# Editing a minibinder around a target methionine

A methionine projects from a helix of the target, an SCP2 sterol-binding domain-containing protein from Neomegalonema. Its flexible, oily side chain meets helices 3 and 4 of an 87-residue minibinder. All structures and binding effects here are computed predictions, not measurements.

Target: MDAQKIAKAVETAKDKLSGADSLGATILFEFKDGGAVFVDGRGGAPEVREGTPGEEAQCVIRANFDTFKELMDGELNPTVAFMTGKIKIDGSMGVAMKLAQIL

Starting binder: DEREELAAKLFKEIIELLRKAGFPGFDSMVNELKELIEKHPFTPEFLEVLENVVEGLKRAAKEKDEETIEFLLKAAIAYAREFVKKQ

Modelled complex:
């Protein structure tokens, strides 16, 4: 995954999560092709930055970039994505489902 | 057939898992899901859905997260209903 895609992914997540309620947790989106987006949801509104694959987080969501875009665009239900195997979740399932309710 | 046996095993596993974790109140929802699935051809895609739901339930039960357990079961039932309607 190139630097332009990572920067766009960070911007997309910032836009989608702006104004969202606190998640109470940290989330790492790991992309299949490399790269990551880190969401610090422990404070008020979630804060988004470029992450590092393998970086520690309470919930790790693994997907390809196209799936990530569909989730952020509202084109794909996150719970359906989990059940159909389009995303893999490590760490807290409750955090992932809380995020699913925001998206 | 082989896929029906797998599905039956997965449902028994879900019920036992939830009871062992201290959440015996979900038998009705698990049985509703089972009845919906019995009206459906067991495709590899749908078996993957069942396996992923089981994984999610195991993780939510380990977290003692009853709300997530109920959410996943409701989502699985809704998915099964829509999939049956498309057949």
């Amino acid at each position: 995954m190139d630097a332009q895609k990572i920067a766009k992914a960070v911007e997309t997540a910032k836009d989608k999560l702006s104004g969202a309620d606190s998640l109470g947790a940290t989330i790492l989106f790991e992309f299949k092709d490399g790269g990551a987006v880190f969401v610090d949801g422990r404070g008020g509104a979630p804060e988004v930055r470029e992450g590092t694959p393998g970086e520690e987080a309470q919930c790790v969501i693994r997907a390809n970039f196209d799936t990530f875009k569909e989730l952020m665009d509202g084109e794909l239900n996150p719970t359906v994505a989990f059940m159909t195997g389009k995303i893999k979740i490590d760490g807290s399932m409750g955090v992932a489902m809380k995020l699913a309710q925001i998206l | 057939d082989e896929r029906e046996e797998l599905a039956a095993k997965l449902f028994k596993e879900i019920i036992e898992l939830l009871r062992k974790a201290g959440f015996p109140g979900f038998d009705s929802m698990v049985n509703e899901l089972k009845e919906l699935i019995e009206k459906h051809p067991f495709t590899p895609e749908f078996l993957e859905v069942l396996e992923n739901v089981v994984e999610g339930l195991k993780r939510a039960a380990k977290e003692k997260d009853e709300e997530t357990i109920e959410f996943l079961l409701k989502a699985a039932i809704a998915y099964a209903r829509e999939f049956v309607k498309k057949q």

Each mutant edits the best binder so far, called the parent sequence, and is compared with it.

## Mutant 1: G56L/V84I

Introduce G56L/V84I and you get a steep decline in predicted binding. Binder Gly56, on helix 3, grazes target Phe82 and Met93, while binder Val84 has no lasting contact. Leucine may crowd the interface, but the mutant cannot be placed reliably. The parent sequence stays.

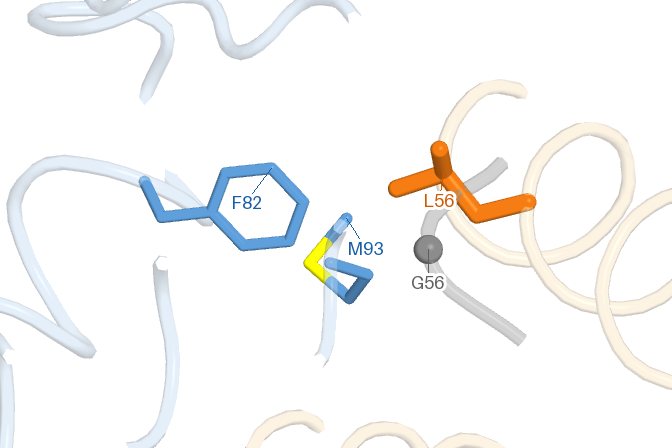
G56L laid onto the earlier pose, with the old residue gray, the new orange, and target Phe82 and Met93 blue. In every panel, a dashed line is a polar contact in that particular model; a bond that most other predictions lack is treated as absent in the text.

## Mutant 2: E45R/A75E

E45R/A75E versus the parent sequence: the predicted advantage goes to the mutant. On helix 4, binder Ala75 rests against target Thr79 and Met83, whereas Glu75 keeps only the threonine. Binder position 45 makes no steady contact either way. These contacts do not explain the gain. Both edits are carried forward.

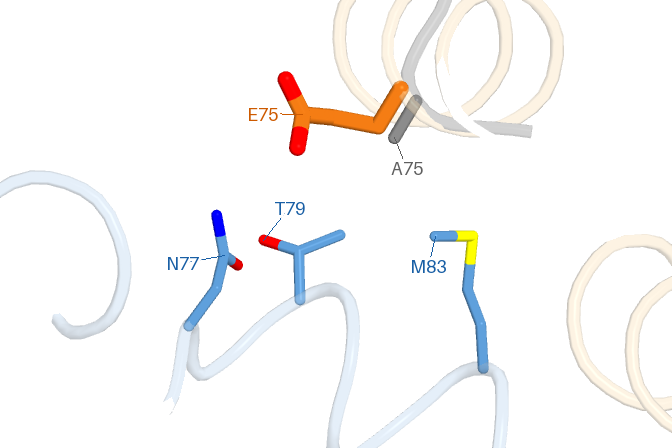
A75E with target Asn77, Thr79 and Met83.

## Mutant 3: G56F/L72V/F83V

With G56F/L72V/F83V, interaction is predicted to be strongly disfavoured. Binder Phe56 presses against target Phe82, Met93 and Met97. Binder Leu72 lay against target Phe82 and Met97, but valine only brushes the latter; binder position 83 stays out of contact. Binder Glu63 also loses hydrogen bonds to target Ser92 and Gly94, so the new ring may wedge the surfaces apart. The edits are dropped.

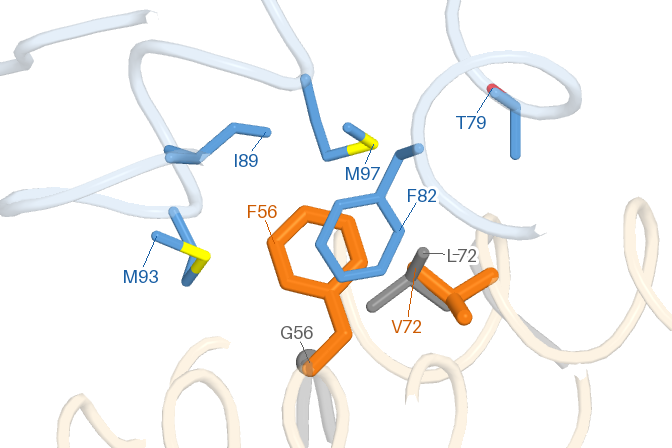
G56F/L72V with target Thr79, Phe82, Ile89, Met93 and Met97.

## Mutant 4: E48D/V49A/F71M

The modelled interface of E48D/V49A/F71M is worse than that of the parent sequence. Binder Val49 covers target Met83 and Thr84, whereas Ala49, like Asp48, only skims the methionine. Replacing binder Phe71 keeps target Met97 and Gln101 but gives up Thr79. Lost packing may outweigh a new hydrogen bond from binder Glu67 to target Gln101. Nothing is kept.

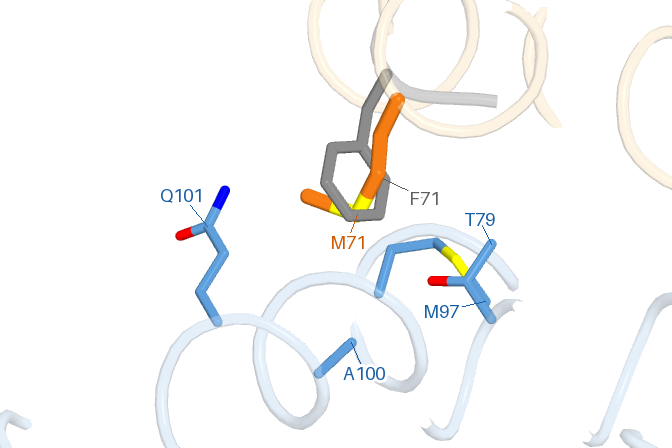
F71M with target Thr79, Met97, Ala100 and Gln101.

## Mutant 5: G56D/L72H

Carrying G56D/L72H, the binder is expected to attach far less firmly. The original residues face a greasy patch formed by target Phe82, Met93 and Met97. Burying polar groups there would probably strip away their water without compensation, though no dependable pose emerges to check this. Both edits are discarded.

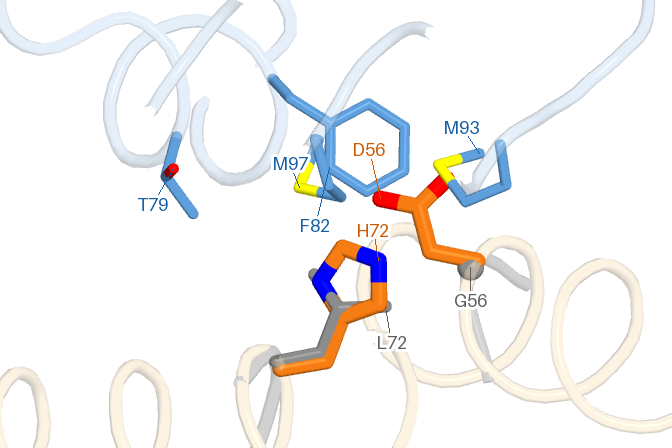
G56D/L72H laid onto the earlier pose, with target Thr79, Phe82, Met93 and Met97.

## Mutant 6: E63T/D65S/T68L

Put E63T/D65S/T68L on the binder and predicted affinity falls sharply. Binder Glu63 hydrogen-bonds to target Ser92 and the backbone of Met93 and Gly94; the shorter threonine loses all of this. Binder Ser65 and Leu68 also lose touch with target Gly94. A carboxylate suits the exposed backbone amides where a helix begins, so its removal is a plausible cause. The parent sequence stands.

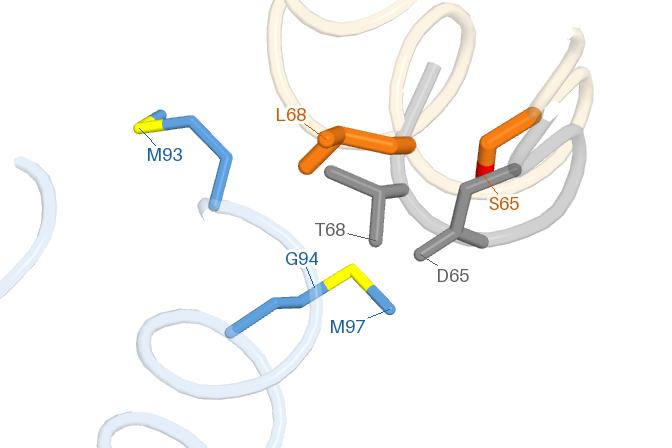
D65S/T68L with target Met93, Gly94 and Met97.

## Mutant 7: N52V/Y79M

Make the edits N52V/Y79M and computed binding declines greatly. Binder Asn52 hydrogen-bonds to the backbone of target Met83, which a valine side chain cannot do. Binder Tyr79 spreads its ring over target Val80, Met83 and Thr84. Either loss could matter, and the mutant's placement is uncertain. Neither edit is retained.

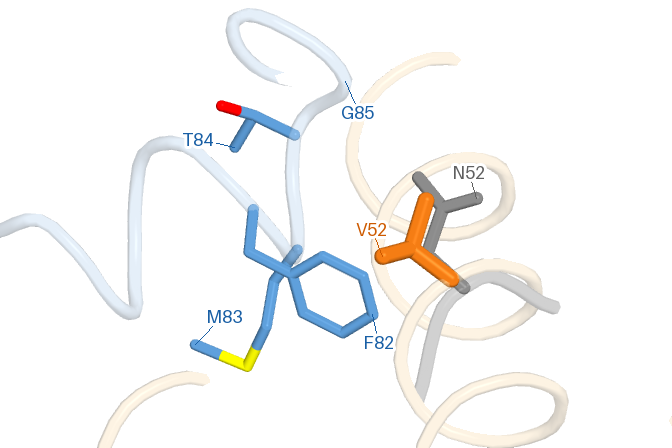
N52V laid onto the earlier pose, with target Phe82, Met83, Thr84 and Gly85.

## Mutant 8: F71L/L72R/A76L

F71L/L72R/A76L against the parent sequence: the parent holds a large predicted advantage and stays. Binder Phe71 and Leu72 both lean on target Met97, while binder Ala76 just reaches target Met83. A buried charge, a missing ring or extra bulk could each hurt, but no trustworthy pose distinguishes them.

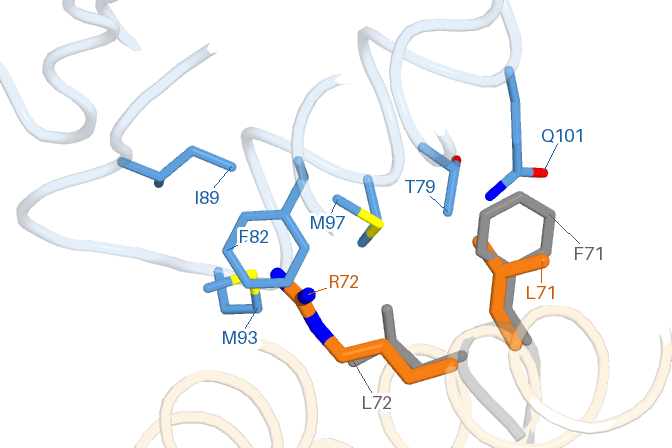
F71L/L72R laid onto the earlier pose, with target Thr79, Phe82, Ile89, Met93, Met97 and Gln101.

## Mutant 9: A21F/V49I/A80L

Under A21F/V49I/A80L, interaction is predicted to be favoured. Binder Ile49 keeps target Thr84 but releases Met83, which binder Leu72 now contacts. Binder Arg45 gains packing and a backbone hydrogen bond at target Thr84, while binder Glu63 loses its bond to target Gly94. Binder Phe21 and Leu80 lack steady target contacts and might adjust the helical bundle instead. All three edits join the parent sequence, their separate contributions unknown.

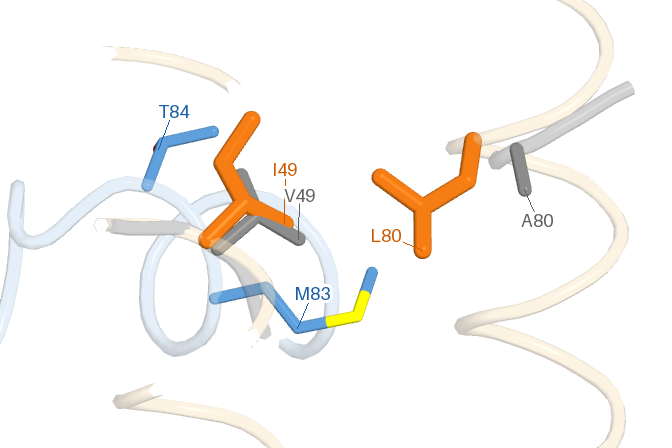
V49I/A80L with target Met83 and Thr84.

## Mutant 10: D1S/L72T

The computed interface for D1S/L72T is poorer than that of the parent sequence. Binder Leu72 sits against target Met83, whereas threonine merely grazes target Met97. Binder position 1 stays out of contact, so lost hydrophobic packing is the likelier cause, despite a new hydrogen bond between binder Glu75 and target Asn77. The edits are dropped.

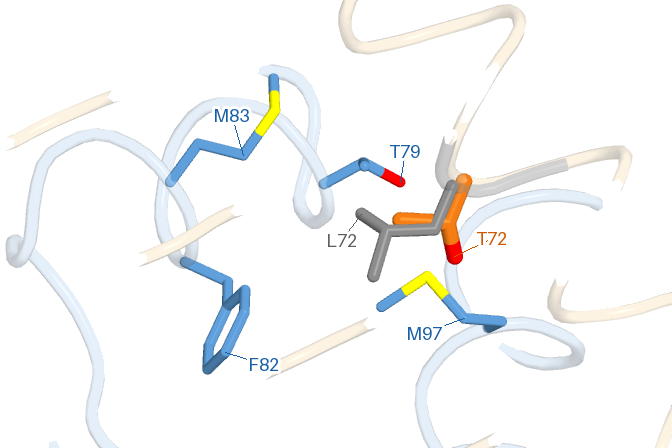
L72T with target Thr79, Phe82, Met83 and Met97.

## Mutant 11: E66P/K85R

Carrying E66P/K85R, the binder is predicted to attach about as firmly as before. Neither helix 4 position engages the target, before or after. Binder Glu63 regains contacts with target Met93 and Gly94 without evident benefit, and the parent sequence is unchanged.

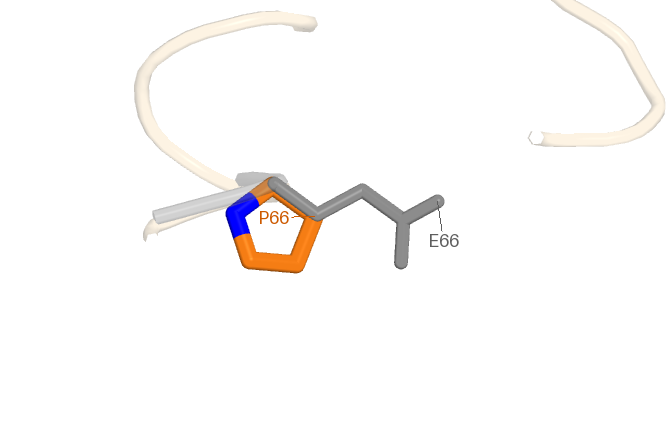
E66P, with no target residue near enough to draw.

## Mutant 12: V53G/K62P/L73T

With V53G/K62P/L73T on the binder, modelled affinity is greatly decreased. Binder Val53 nestles against target Met83, which glycine hardly reaches. Binder positions 62 and 73 have no steady target contact, but glycine and proline both tend to destabilize helices, so helix 3 may suffer. None of the edits survives.

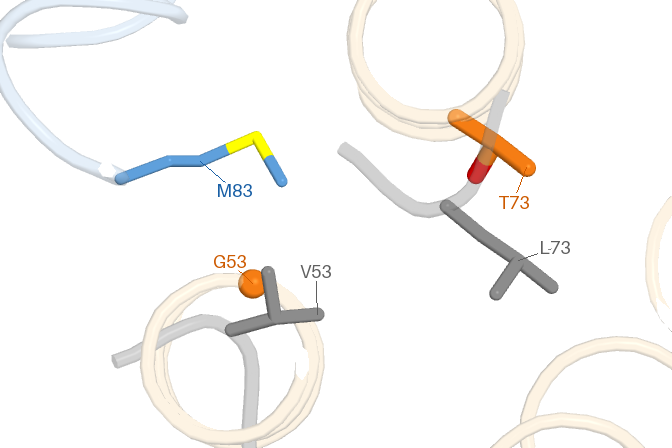
V53G/L73T with target Met83.

## Mutant 13: G56L/K85R

Introduce G56L/K85R and the result is a large drop in predicted binding. Binder Leu56 now packs against target Phe82 and Met93, yet binder Ile49 loses target Thr84 and binder Thr68 loses target Met93 and Gly94. Since K85R makes no steady contact and was tolerated in mutant 11, crowding by leucine is the probable cause. The parent sequence stays.

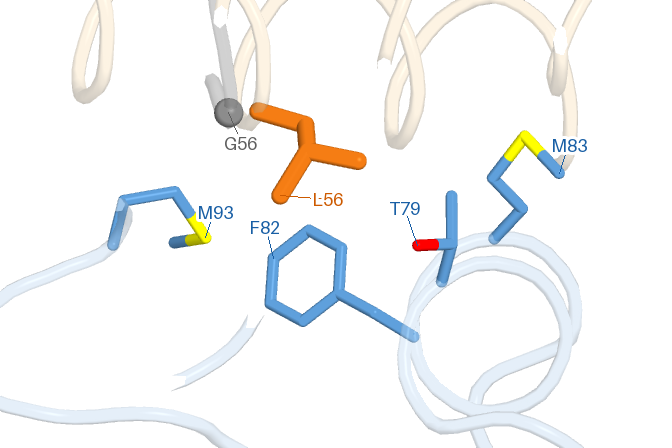
G56L with target Thr79, Phe82, Met83 and Met93.

## Mutant 14: L17I/G56L

L17I/G56L versus the parent sequence: predictions favour the parent by a wide margin. Binder position 17, on helix 1, does not engage the target. Binder Leu56 again meets target Phe82 and Met93, while binder Ile49, Arg59 and Thr68 lose packing. Local gains appear to cost the wider fit, and the edits are discarded.

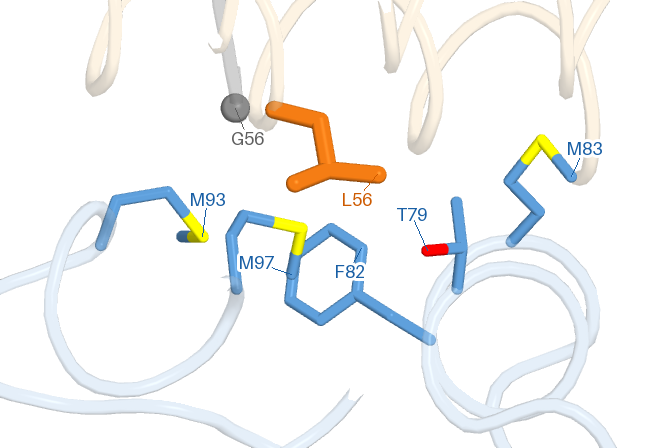
G56L with target Thr79, Phe82, Met83, Met93 and Met97.

## Mutant 15: V53G/E66P/L72T

The interface of V53G/E66P/L72T is predicted to be worse than that of the parent sequence. Binder positions 53 and 72 both surrender packing on target Met83, and Pro66 makes no steady contact. Binder Thr72 meets target Met97 and binder Ile49 picks up target Met83, apparently without making up the loss. Nothing carries forward.

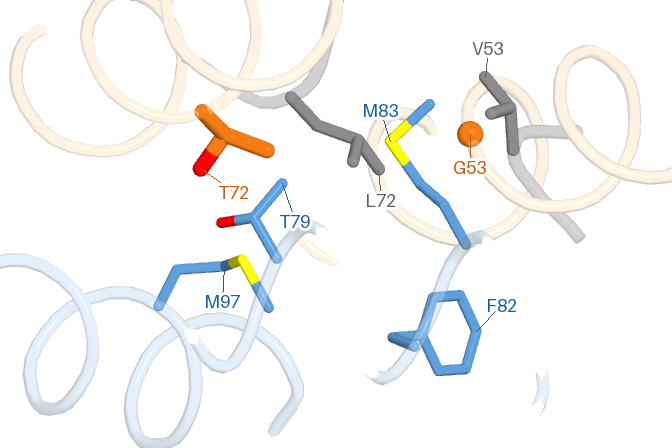
V53G/L72T with target Thr79, Phe82, Met83 and Met97.

## Mutant 16: L72K/A76N

Bearing L72K/A76N, the binder is expected to hold on much less firmly. Binder Leu72 and, faintly, Ala76 touch target Met83; their replacements make no steady contact, and the binder sits differently. Polar side chains seem poorly suited to this methionine. The parent sequence remains.

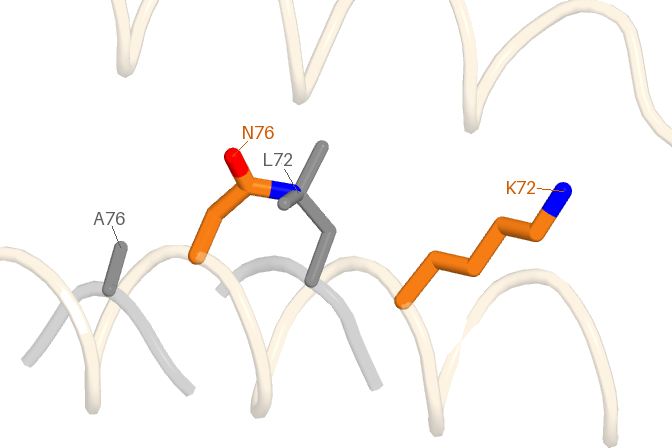
L72K/A76N with the old binder laid onto the new pose and no target residue near enough to draw.

## Mutant 17: D65P/E67A/I69L

Place D65P/E67A/I69L on the binder and predicted affinity decreases. Only binder Asp65 had even a light contact, with target Gly94, and proline loses it. Binder Arg59 and Leu72 also let go of target Ile89 and Met83, respectively, perhaps because the turn between the binder helices shifts. The edits are not kept.

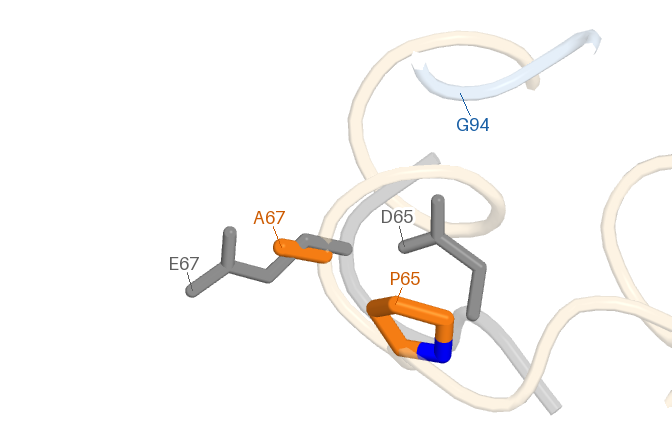
D65P/E67A with target Gly94.

## What this target wants

The best design is mutant 9, which carries A21F/E45R/V49I/A75E/A80L relative to the start. It is predicted to bind better than the starting binder, with a confidently modelled interface.

Final binder: DEREELAAKLFKEIIELLRKFGFPGFDSMVNELKELIEKHPFTPRFLEILENVVEGLKRAAKEKDEETIEFLLKEAIAYLREFVKKQ

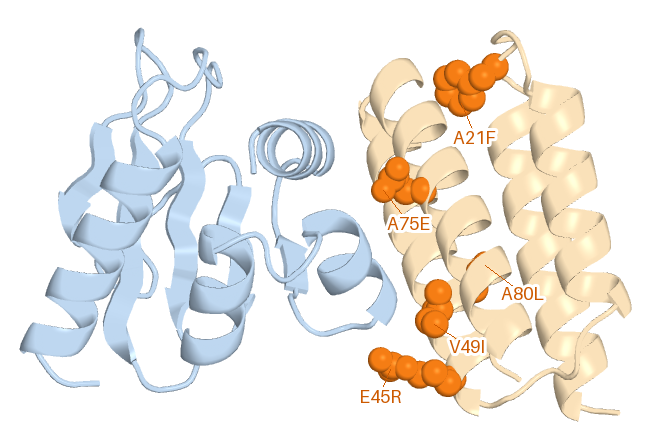
The final complex, with the target pale blue, the binder pale orange and side chains changed from the start as orange spheres.

The predictions favour hydrophobic cover around target Met83, supplied by binder Val53, Leu72 and Tyr79. Alongside, binder Ile49 meets target Thr84, and the ring of binder Phe71 meets target Met97 and Gln101. They also favour keeping binder Gly56, where the close approach to target Phe82 and Met93 seems to leave little room.

Around this core, the favoured design uses polar side chains that reach the target backbone: binder Arg45 to target Thr84, binder Asn52 to target Met83, binder Arg59 to target Ile89 and Gly91, and binder Glu63 to target Met93, with a further bond to target Ser92.

Because the edits came in groups, rules for single positions are inferences. Still, the predictions argue against bulk or charge at binder position 56, smaller or polar replacements for Leu72, glycine at position 53, and removing the hydrogen-bonding groups of Asn52 or Glu63.